# Design review: a minibinder for a Pseudomonadota thioesterase

The target is a thioesterase from Pseudomonadota.

Target sequence: MVWDYPQPFARAVKPQESDIDGLNHTNNAVYVRWCEEVAWGHSEALGLSLADYHRLDRAMAIRRGEYDYVLPTLLGESLTLATWLFASDGKLTMDRRFQLIRDSDGATVLRGRWDLVCIELSSGRARRMPPEFCDIYLPAVVSSASLSTE

Starting binder: MKELRISEIARVLKRAKREYERAGDRESAEKLDRFIRALEENPDSPLVMSLSPRGTLTYEFGENPELALAFQQSFDLVFDAVLKEFRRR

Co-folded model of the target and the binder:
């Protein structure tokens, strides 16, 4: 498998019968659900859960999203979905990336990107990341410059 | 390029909500209703959802994090409805 960035957080996904549209391909909305699930899995593995978001009254909300549907997928295919925290301004925003690879041939079938902004849940207003987000998320941020020889 | 602006998105979602209601799926209908109400409360939002000929789906909320949060709570339902609409066009 060839990942776009080092150190992916990855999980296996597999299209089920309920995920298939009338053209016998995975419904494009299913990929969005998988991206949401792997992003939460990554956050939980780093140490922040939905319960922590509620306790802190903060969330990283998607301000802008992109999904590039490169190839369709079929019922029962074994796929690996990876995510990264690619970049952050250190106080308000994060860039999260996704890549879905088909296990059988290593082909990239989807890429995704979320431009995230920290918000206060109670008001919906943009608010600076609390220390807990900074301490947990920022060390996990990868950089395209970090793909050099080090 | 196929595009839906905020009023078109609201109309598409109202149709999808009625379909969930007819199927007895109250939970999905309520999730869509919450986002529809958020759209109606933010009529000046520059929200656009678009699908390029290459198959890139893009969406943007501008500087409206409240609307972005409401959308995040119903991602799968909103995308299912919008992508079905793009196939009709």
């Amino acid at each position: 498998m060839v990942w776009d960035y080092p150190q992916p957080f990855a999980r296996a996904v597999k299209p089920q019968e309920s995920d298939i549209d009338g053209l016998n391909h995975t419904n494009n909305a299913v990929y969005v659900r998988w991206c949401e699930e792997v992003a939460w899995g990554h956050s939980e593995a780093l140490g922040l859960s939905l319960a922590d978001y509620h306790r802190l009254d903060r969330a990283m909300a998607i301000r802008r999203g992109e999904y590039d549907y490169v190839l369709p997928t079929l019922l029962g295919e074994s796929l690996t979905l990876a995510t990264w925290l690619f970049a952050s301004d250190g106080k308000l925003t994060m860039d999260r990336r996704f890549q879905l690879i088909r296990d059988s041939d290593g082909a990239t079938v989807l890429r995704g990107r979320w431009d995230l902004v920290c918000i206060e849940l109670s008001s919906g207003r943009a608010r600076r990341m609390p220390p807990e987000f900074c301490d947990i998320y920022l060390p996990a941020v990868v950089s395209s410059a970090s793909l050099s020889t080090e | 390029m196929k595009e839906l602006r905020i009023s078109e998105i609201a109309r598409v979602l109202k149709r999808a909500k009625r379909e969930y209601e007819r199927a007895g799926d109250r939970e999905s209908a309520e999730k869509l209703d919450r986002f529809i109400r958020a759209l109606e409360e933010n009529p000046d939002s520059p929200l656009v959802m678009s699908l390029s000929p290459r198959g890139t789906l893009t969406y943007e909320f501008g500087e409206n994090p409240e609307l972005a949060l409401a959308f995040q709570q119903s991602f799968d339902l909103v995308f299912d409805a919008v992508l079905k609409e793009f196939r009709r066009r």

All structures and binding outcomes here are computed predictions, not experimental measurements.

## L57K and P65I

In simulations of the complex, the L57K/P65I variant is predicted to bind far less favorably than its parent, the starting design. In the parent, binder Leu57 pairs its backbone with target Tyr67 and rests against target Tyr69, while binder Pro65 meets target Ile119. The variant cannot be placed reliably, so neither change can be singled out.

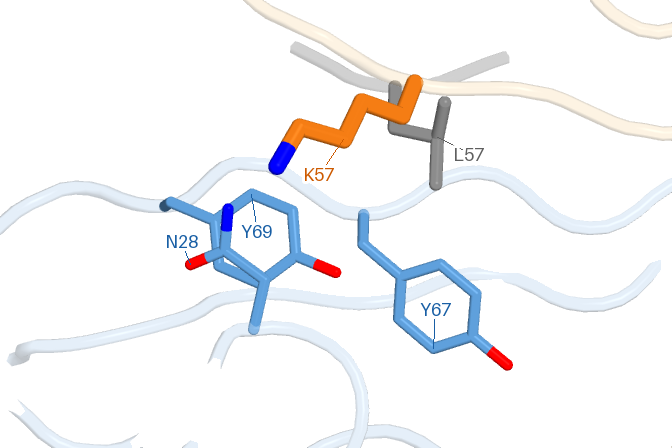
L57K beside target Asn28, Tyr67 and Tyr69, with the old side chain gray, the new one orange and target residues blue. Throughout, dashed lines are the polar contacts of just the one model drawn; a bond that most other predictions lack is treated as absent in the text.

## G55I

G55I is a probable large impairment to predicted binding. Binder Gly55 sits in the third strand, grazing target Tyr67, Asp68 and Tyr69. A branched side chain may crowd this strand pairing, though there is no dependable model of the variant to confirm it.

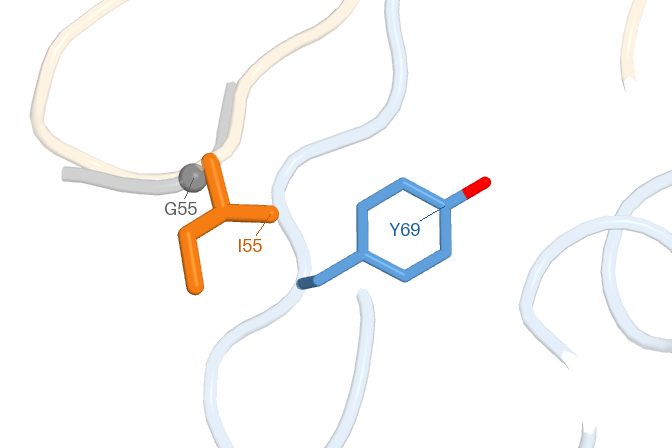
G55I near target Tyr69.

## F61R and P65Y

F61R and P65Y, when placed in the parent, shift predicted binding unfavorably. The parent's loop residue Phe61 makes a backbone hydrogen bond with target Arg63, and its Pro65, in the third helix, touches target Ile119. Arginine at 61 might be repelled by target Arg63, but the variant's placement is uncertain.

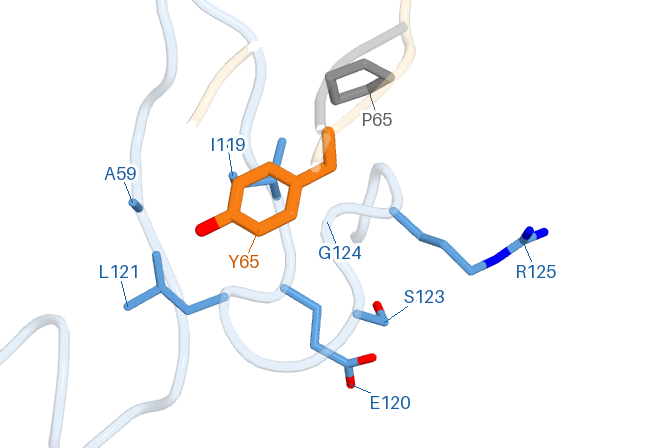
P65Y, overlaid on the parent's pose, near target Ile119, Leu121 and Gly124.

## A68V and Q72A

The A68V/Q72A variant is predicted to bind less favorably than the parent. Both binder positions lie in the third helix, lightly touching target Ile62, and Gln72 also approaches target Glu36. No reliable complex emerges, and these faint contacts do not explain the loss.

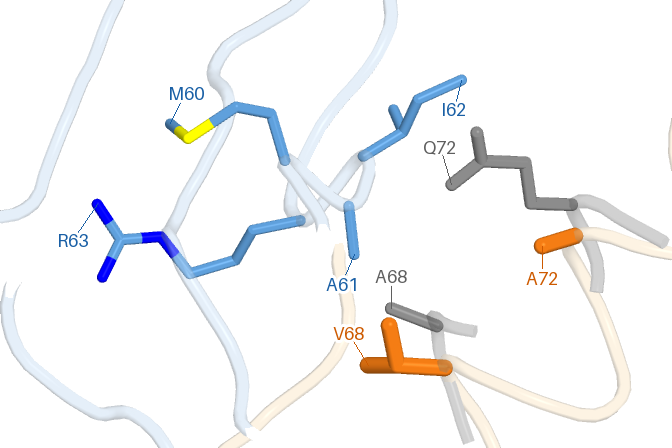
A68V and Q72A near target Met60, Ala61, Ile62 and Arg63.

## A68I

A68I is a probable wash. Where binder Ala68 skims target Ile62, isoleucine reaches target Ala61. The added hydrophobic contact brings no evident benefit, so alanine stays.

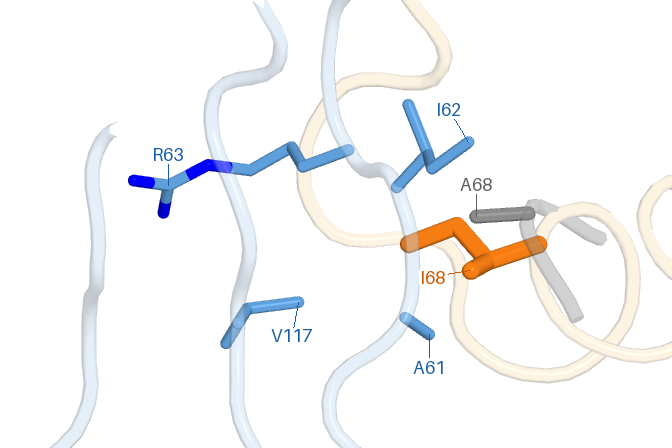
A68I near target Ala61, Ile62 and Val117.

## Q72L and D76V

Q72L and D76V together shift modelled binding unfavorably. In the parent, Gln72 lies at the edge of target Glu36 and Ile62, and Asp76, in the fourth helix, just reaches target Ala29. Two hydrophobic replacements may suit this partly charged surface poorly, but the variant has no trustworthy pose to check.

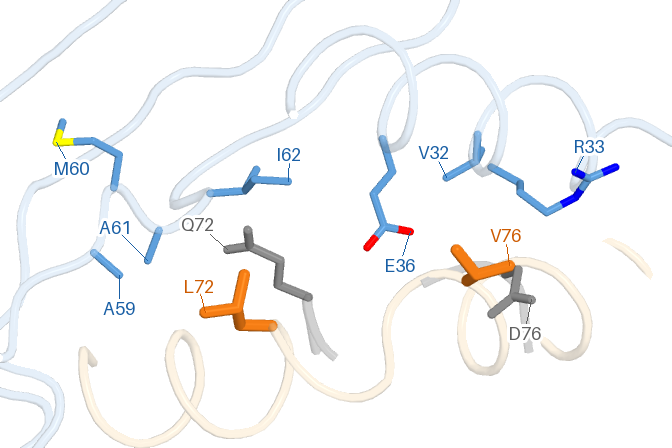
Q72L and D76V near target Arg33, Glu36 and Ile62.

## G55V and Y59I

In simulations, the G55V/Y59I variant is predicted to bind far less favorably than the parent. Binder Tyr59 lies against target Ile62, Gly65 and Tyr67 and shares a backbone hydrogen bond with that glycine. The new contacts are unresolved. The result echoes G55I, suggesting that branching at 55 is costly, although Y59I may contribute.

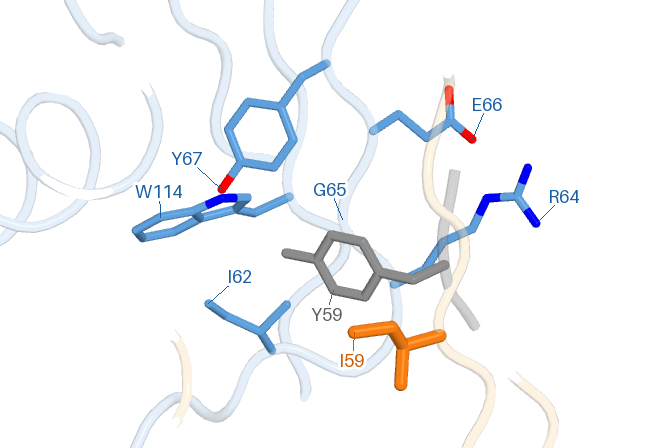
Y59I near target Ile62, Gly65 and Tyr67.

## E60D

E60D is a probable large improvement, and this variant becomes the parent. In the binder's third strand, Glu60 forms a salt bridge with target Arg64 alone, whereas Asp60 bridges both Arg63 and Arg64. The shorter side chain seems to hold its charge where both arginines can share it. Binder Pro65 also gains target Val117, while binder Thr58 loses target Glu66.

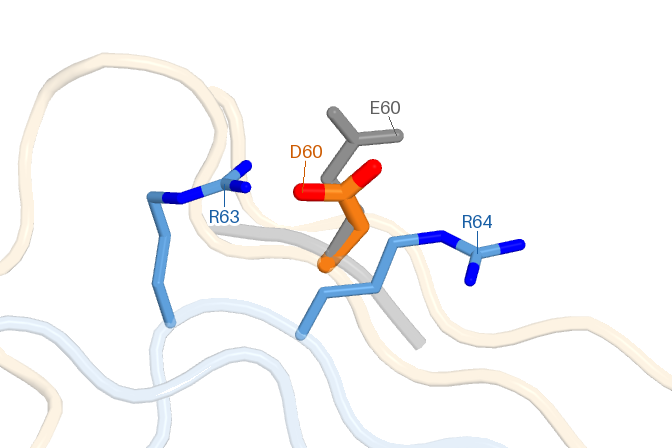
E60D beside target Arg63 and Arg64.

## F61E

F61E, when placed in the parent, shifts predicted binding sharply for the worse. Binder Glu61 keeps the backbone bond to target Arg63 but loses phenylalanine's packing against it and forms no salt bridge. Among other rearrangements, binder Thr56 loses its hydrogen bond to target Asp68. A ring along the arginine apparently offers more here than an opposite charge.

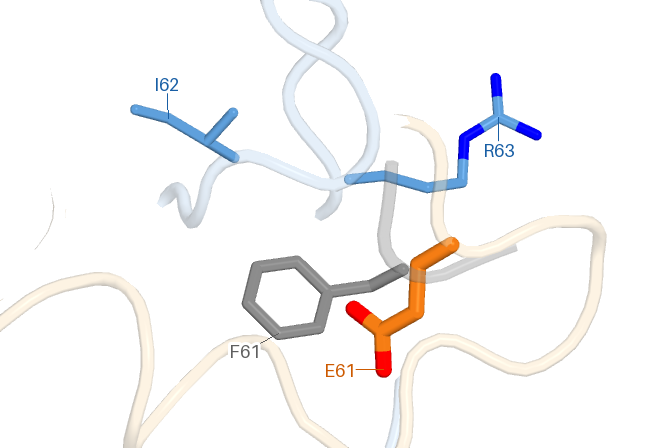
F61E beside target Ile62 and Arg63.

## P65Y

The P65Y variant is predicted to bind more favorably than the parent and is carried forward. Binder Tyr65 retains proline's contacts with target Val117 and Ile119 and adds Arg63 and Ala126, so the larger ring plausibly covers this patch better. Binder Gly55 gains a backbone bond with target Tyr69, while some packing elsewhere lapses. This casts suspicion on F61R in the earlier pair, though that parent also lacked Asp60.

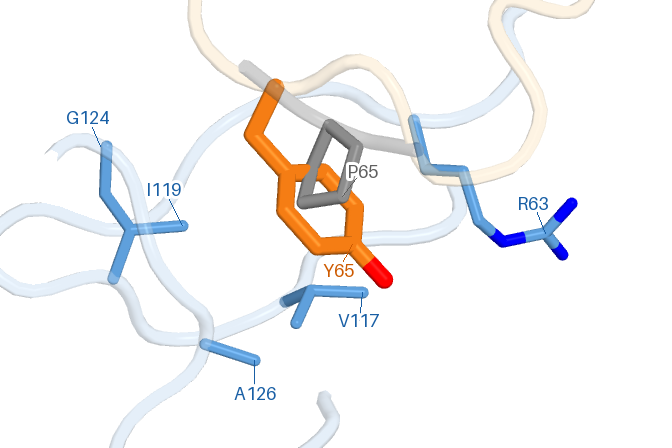
P65Y among target Arg63, Val117, Ile119 and Ala126.

## A68R and L83K

A68R with L83K is a probable large impairment. Binder Arg68 now presses on target Ile62, but Lys83, in the binder's fourth helix, largely gives up leucine's contact with target Asn28. Binder Gly55 and Leu57 also lose their holds on target Tyr69, as does binder Leu69 on target Ile119. Either new positive charge could be responsible.

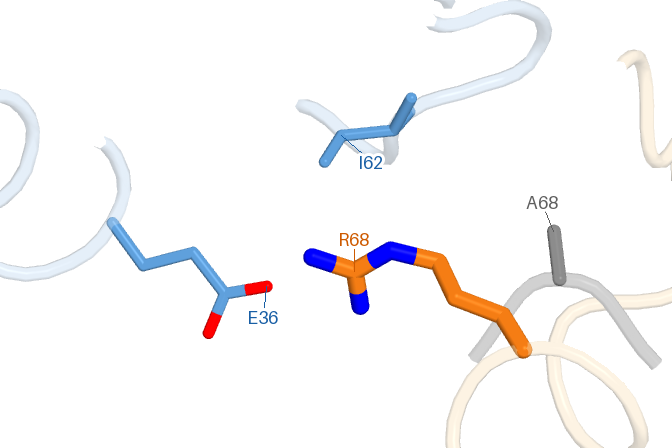
A68R near target Glu36 and Ile62.

## D76E

D76E shifts computed binding favorably and joins the parent. Binder Asp76 only brushes target Ala29, while Glu76 settles against Ala29 and Arg33 and forms a salt bridge with the latter. One more methylene appears to supply the necessary reach.

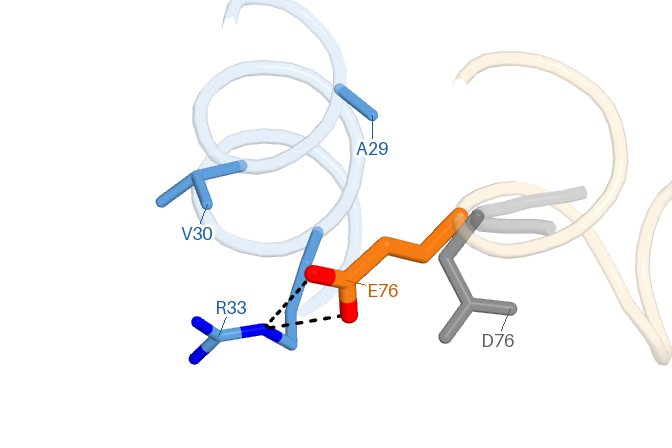
D76E near target Ala29, Val30 and Arg33.

## L57A and G62E

From the simulations, the L57A/G62E variant is expected to bind about as favorably as the parent, and it is not kept. Binder Ala57 loses its packing with target Tyr69 but preserves the backbone bond to target Tyr67. Binder loop position 62 remains marginal to target Arg63. The leucine side chain may be dispensable, unless the two changes offset each other.

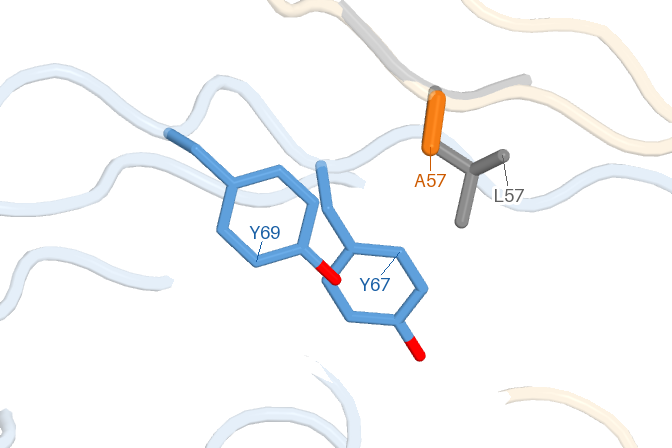
L57A beside target Tyr67 and Tyr69.

## Y59Q and F79V

Y59Q with F79V is a probable improvement, and both are retained. Binder Gln59 keeps the backbone bond to target Gly65 but releases target Ile62. Binder Val79, in the fourth helix, still meets target Ala29 and Val32 but no longer Tyr67. Binder Thr58 and Asp60 gain interactions with target Arg64, and binder Phe75 reaches target Trp114. Less bulk may let the neighbors seat better, though neither change is tested alone.

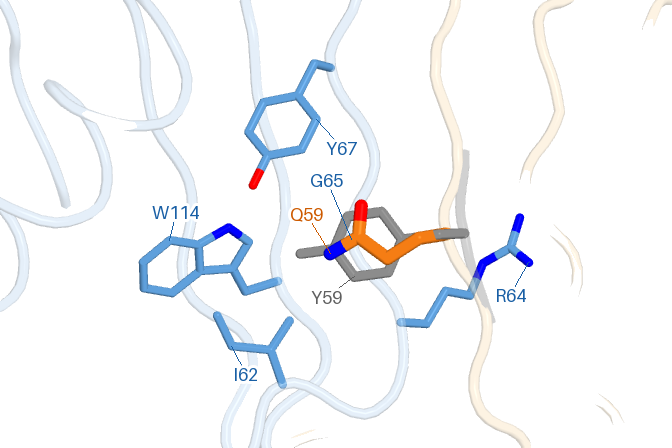
Y59Q near target Ile62, Arg64, Gly65 and Trp114.

## E76G

E76G, when placed in the parent, gives a large unfavorable shift in predicted binding. Binder Gly76 loses the salt bridge to target Arg33 and most contact with it and Ala29. Binder Asp80 picks up target Ala29, apparently too little to compensate. Glycine may also destabilize the helix.

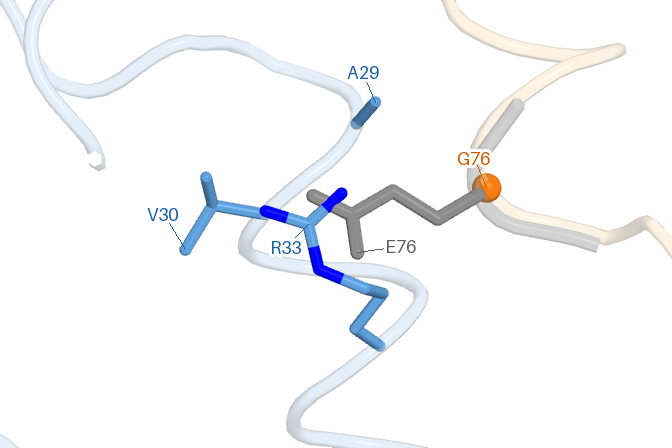
E76G near target Ala29, Val30 and Arg33.

## E76K

The E76K variant is expected to bind less favorably than the parent. Binder Lys76 lies along target Ala29, Val30 and Arg33, but a like charge replaces the salt bridge. The milder loss than with glycine suggests that both packing and charge matter, and Glu76 stays.

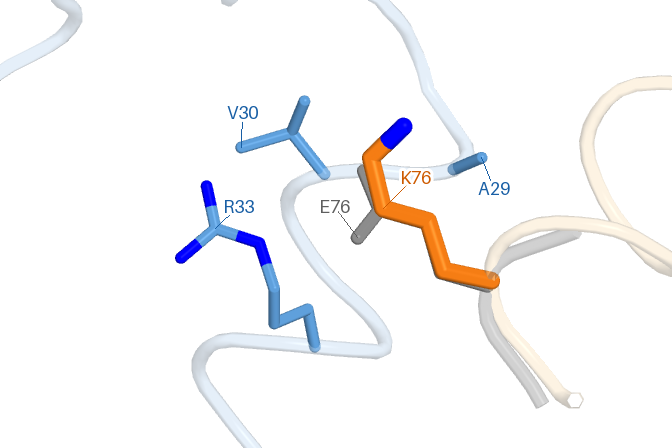
E76K near target Ala29, Val30 and Arg33.

## T56L and F75S

T56L with F75S is a probable improvement, and both are kept. Binder Leu56 stays against target Asp68 without threonine's hydrogen bond. In the fourth helix, binder Ser75 trades phenylalanine's packing with target Val32, Glu36, Ile62 and Trp114 for a hydrogen bond to Glu36. Binder Leu57 and Phe61 gain packing with target Tyr67 and Arg63, respectively. A small hydroxyl may suit the acidic neighbor, but the credit belongs to the pair.

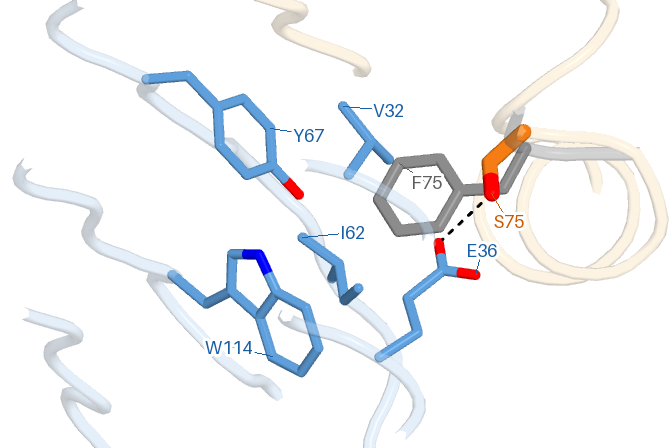
F75S near target Val32, Glu36, Ile62 and Trp114.

## The best design and what the predictions favor

The top-ranked variant carries T56L, Y59Q, E60D, P65Y, F75S, D76E and F79V, and is predicted to bind far more favorably than the start.

Final binder: MKELRISEIARVLKRAKREYERAGDRESAEKLDRFIRALEENPDSPLVMSLSPRGLLTQDFGENYELALAFQQSSELVVDAVLKEFRRR

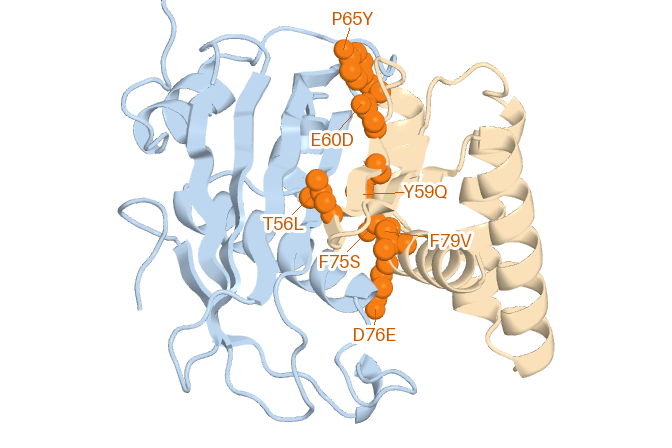
The final complex, with the target pale blue, the binder pale orange and side chains that differ from the start as orange spheres.

The predictions favor a binder that pairs with the target's strand, with backbone bonds from binder positions 55, 57, 59 and 61 to target Tyr69, Tyr67, Gly65 and Arg63. Along this stretch they prefer glycine at 55, a short acid at 60 for target Arg63 and Arg64, and phenylalanine at 61.

From the binder's helices, they favor tyrosine at 65 over target Val117 and Ile119, and a long acid at 76 for target Arg33. Smaller residues at 59, 75 and 79 and leucine at 56 are supported only as parts of paired changes.

The models argue against branched residues at binder position 55, charge at 61, and glycine or lysine at 76. Replacing binder Gln72 or Leu83 also fares poorly, though only in pairs. Extra hydrophobic contact alone, as with isoleucine at 68, does not assure a predicted gain.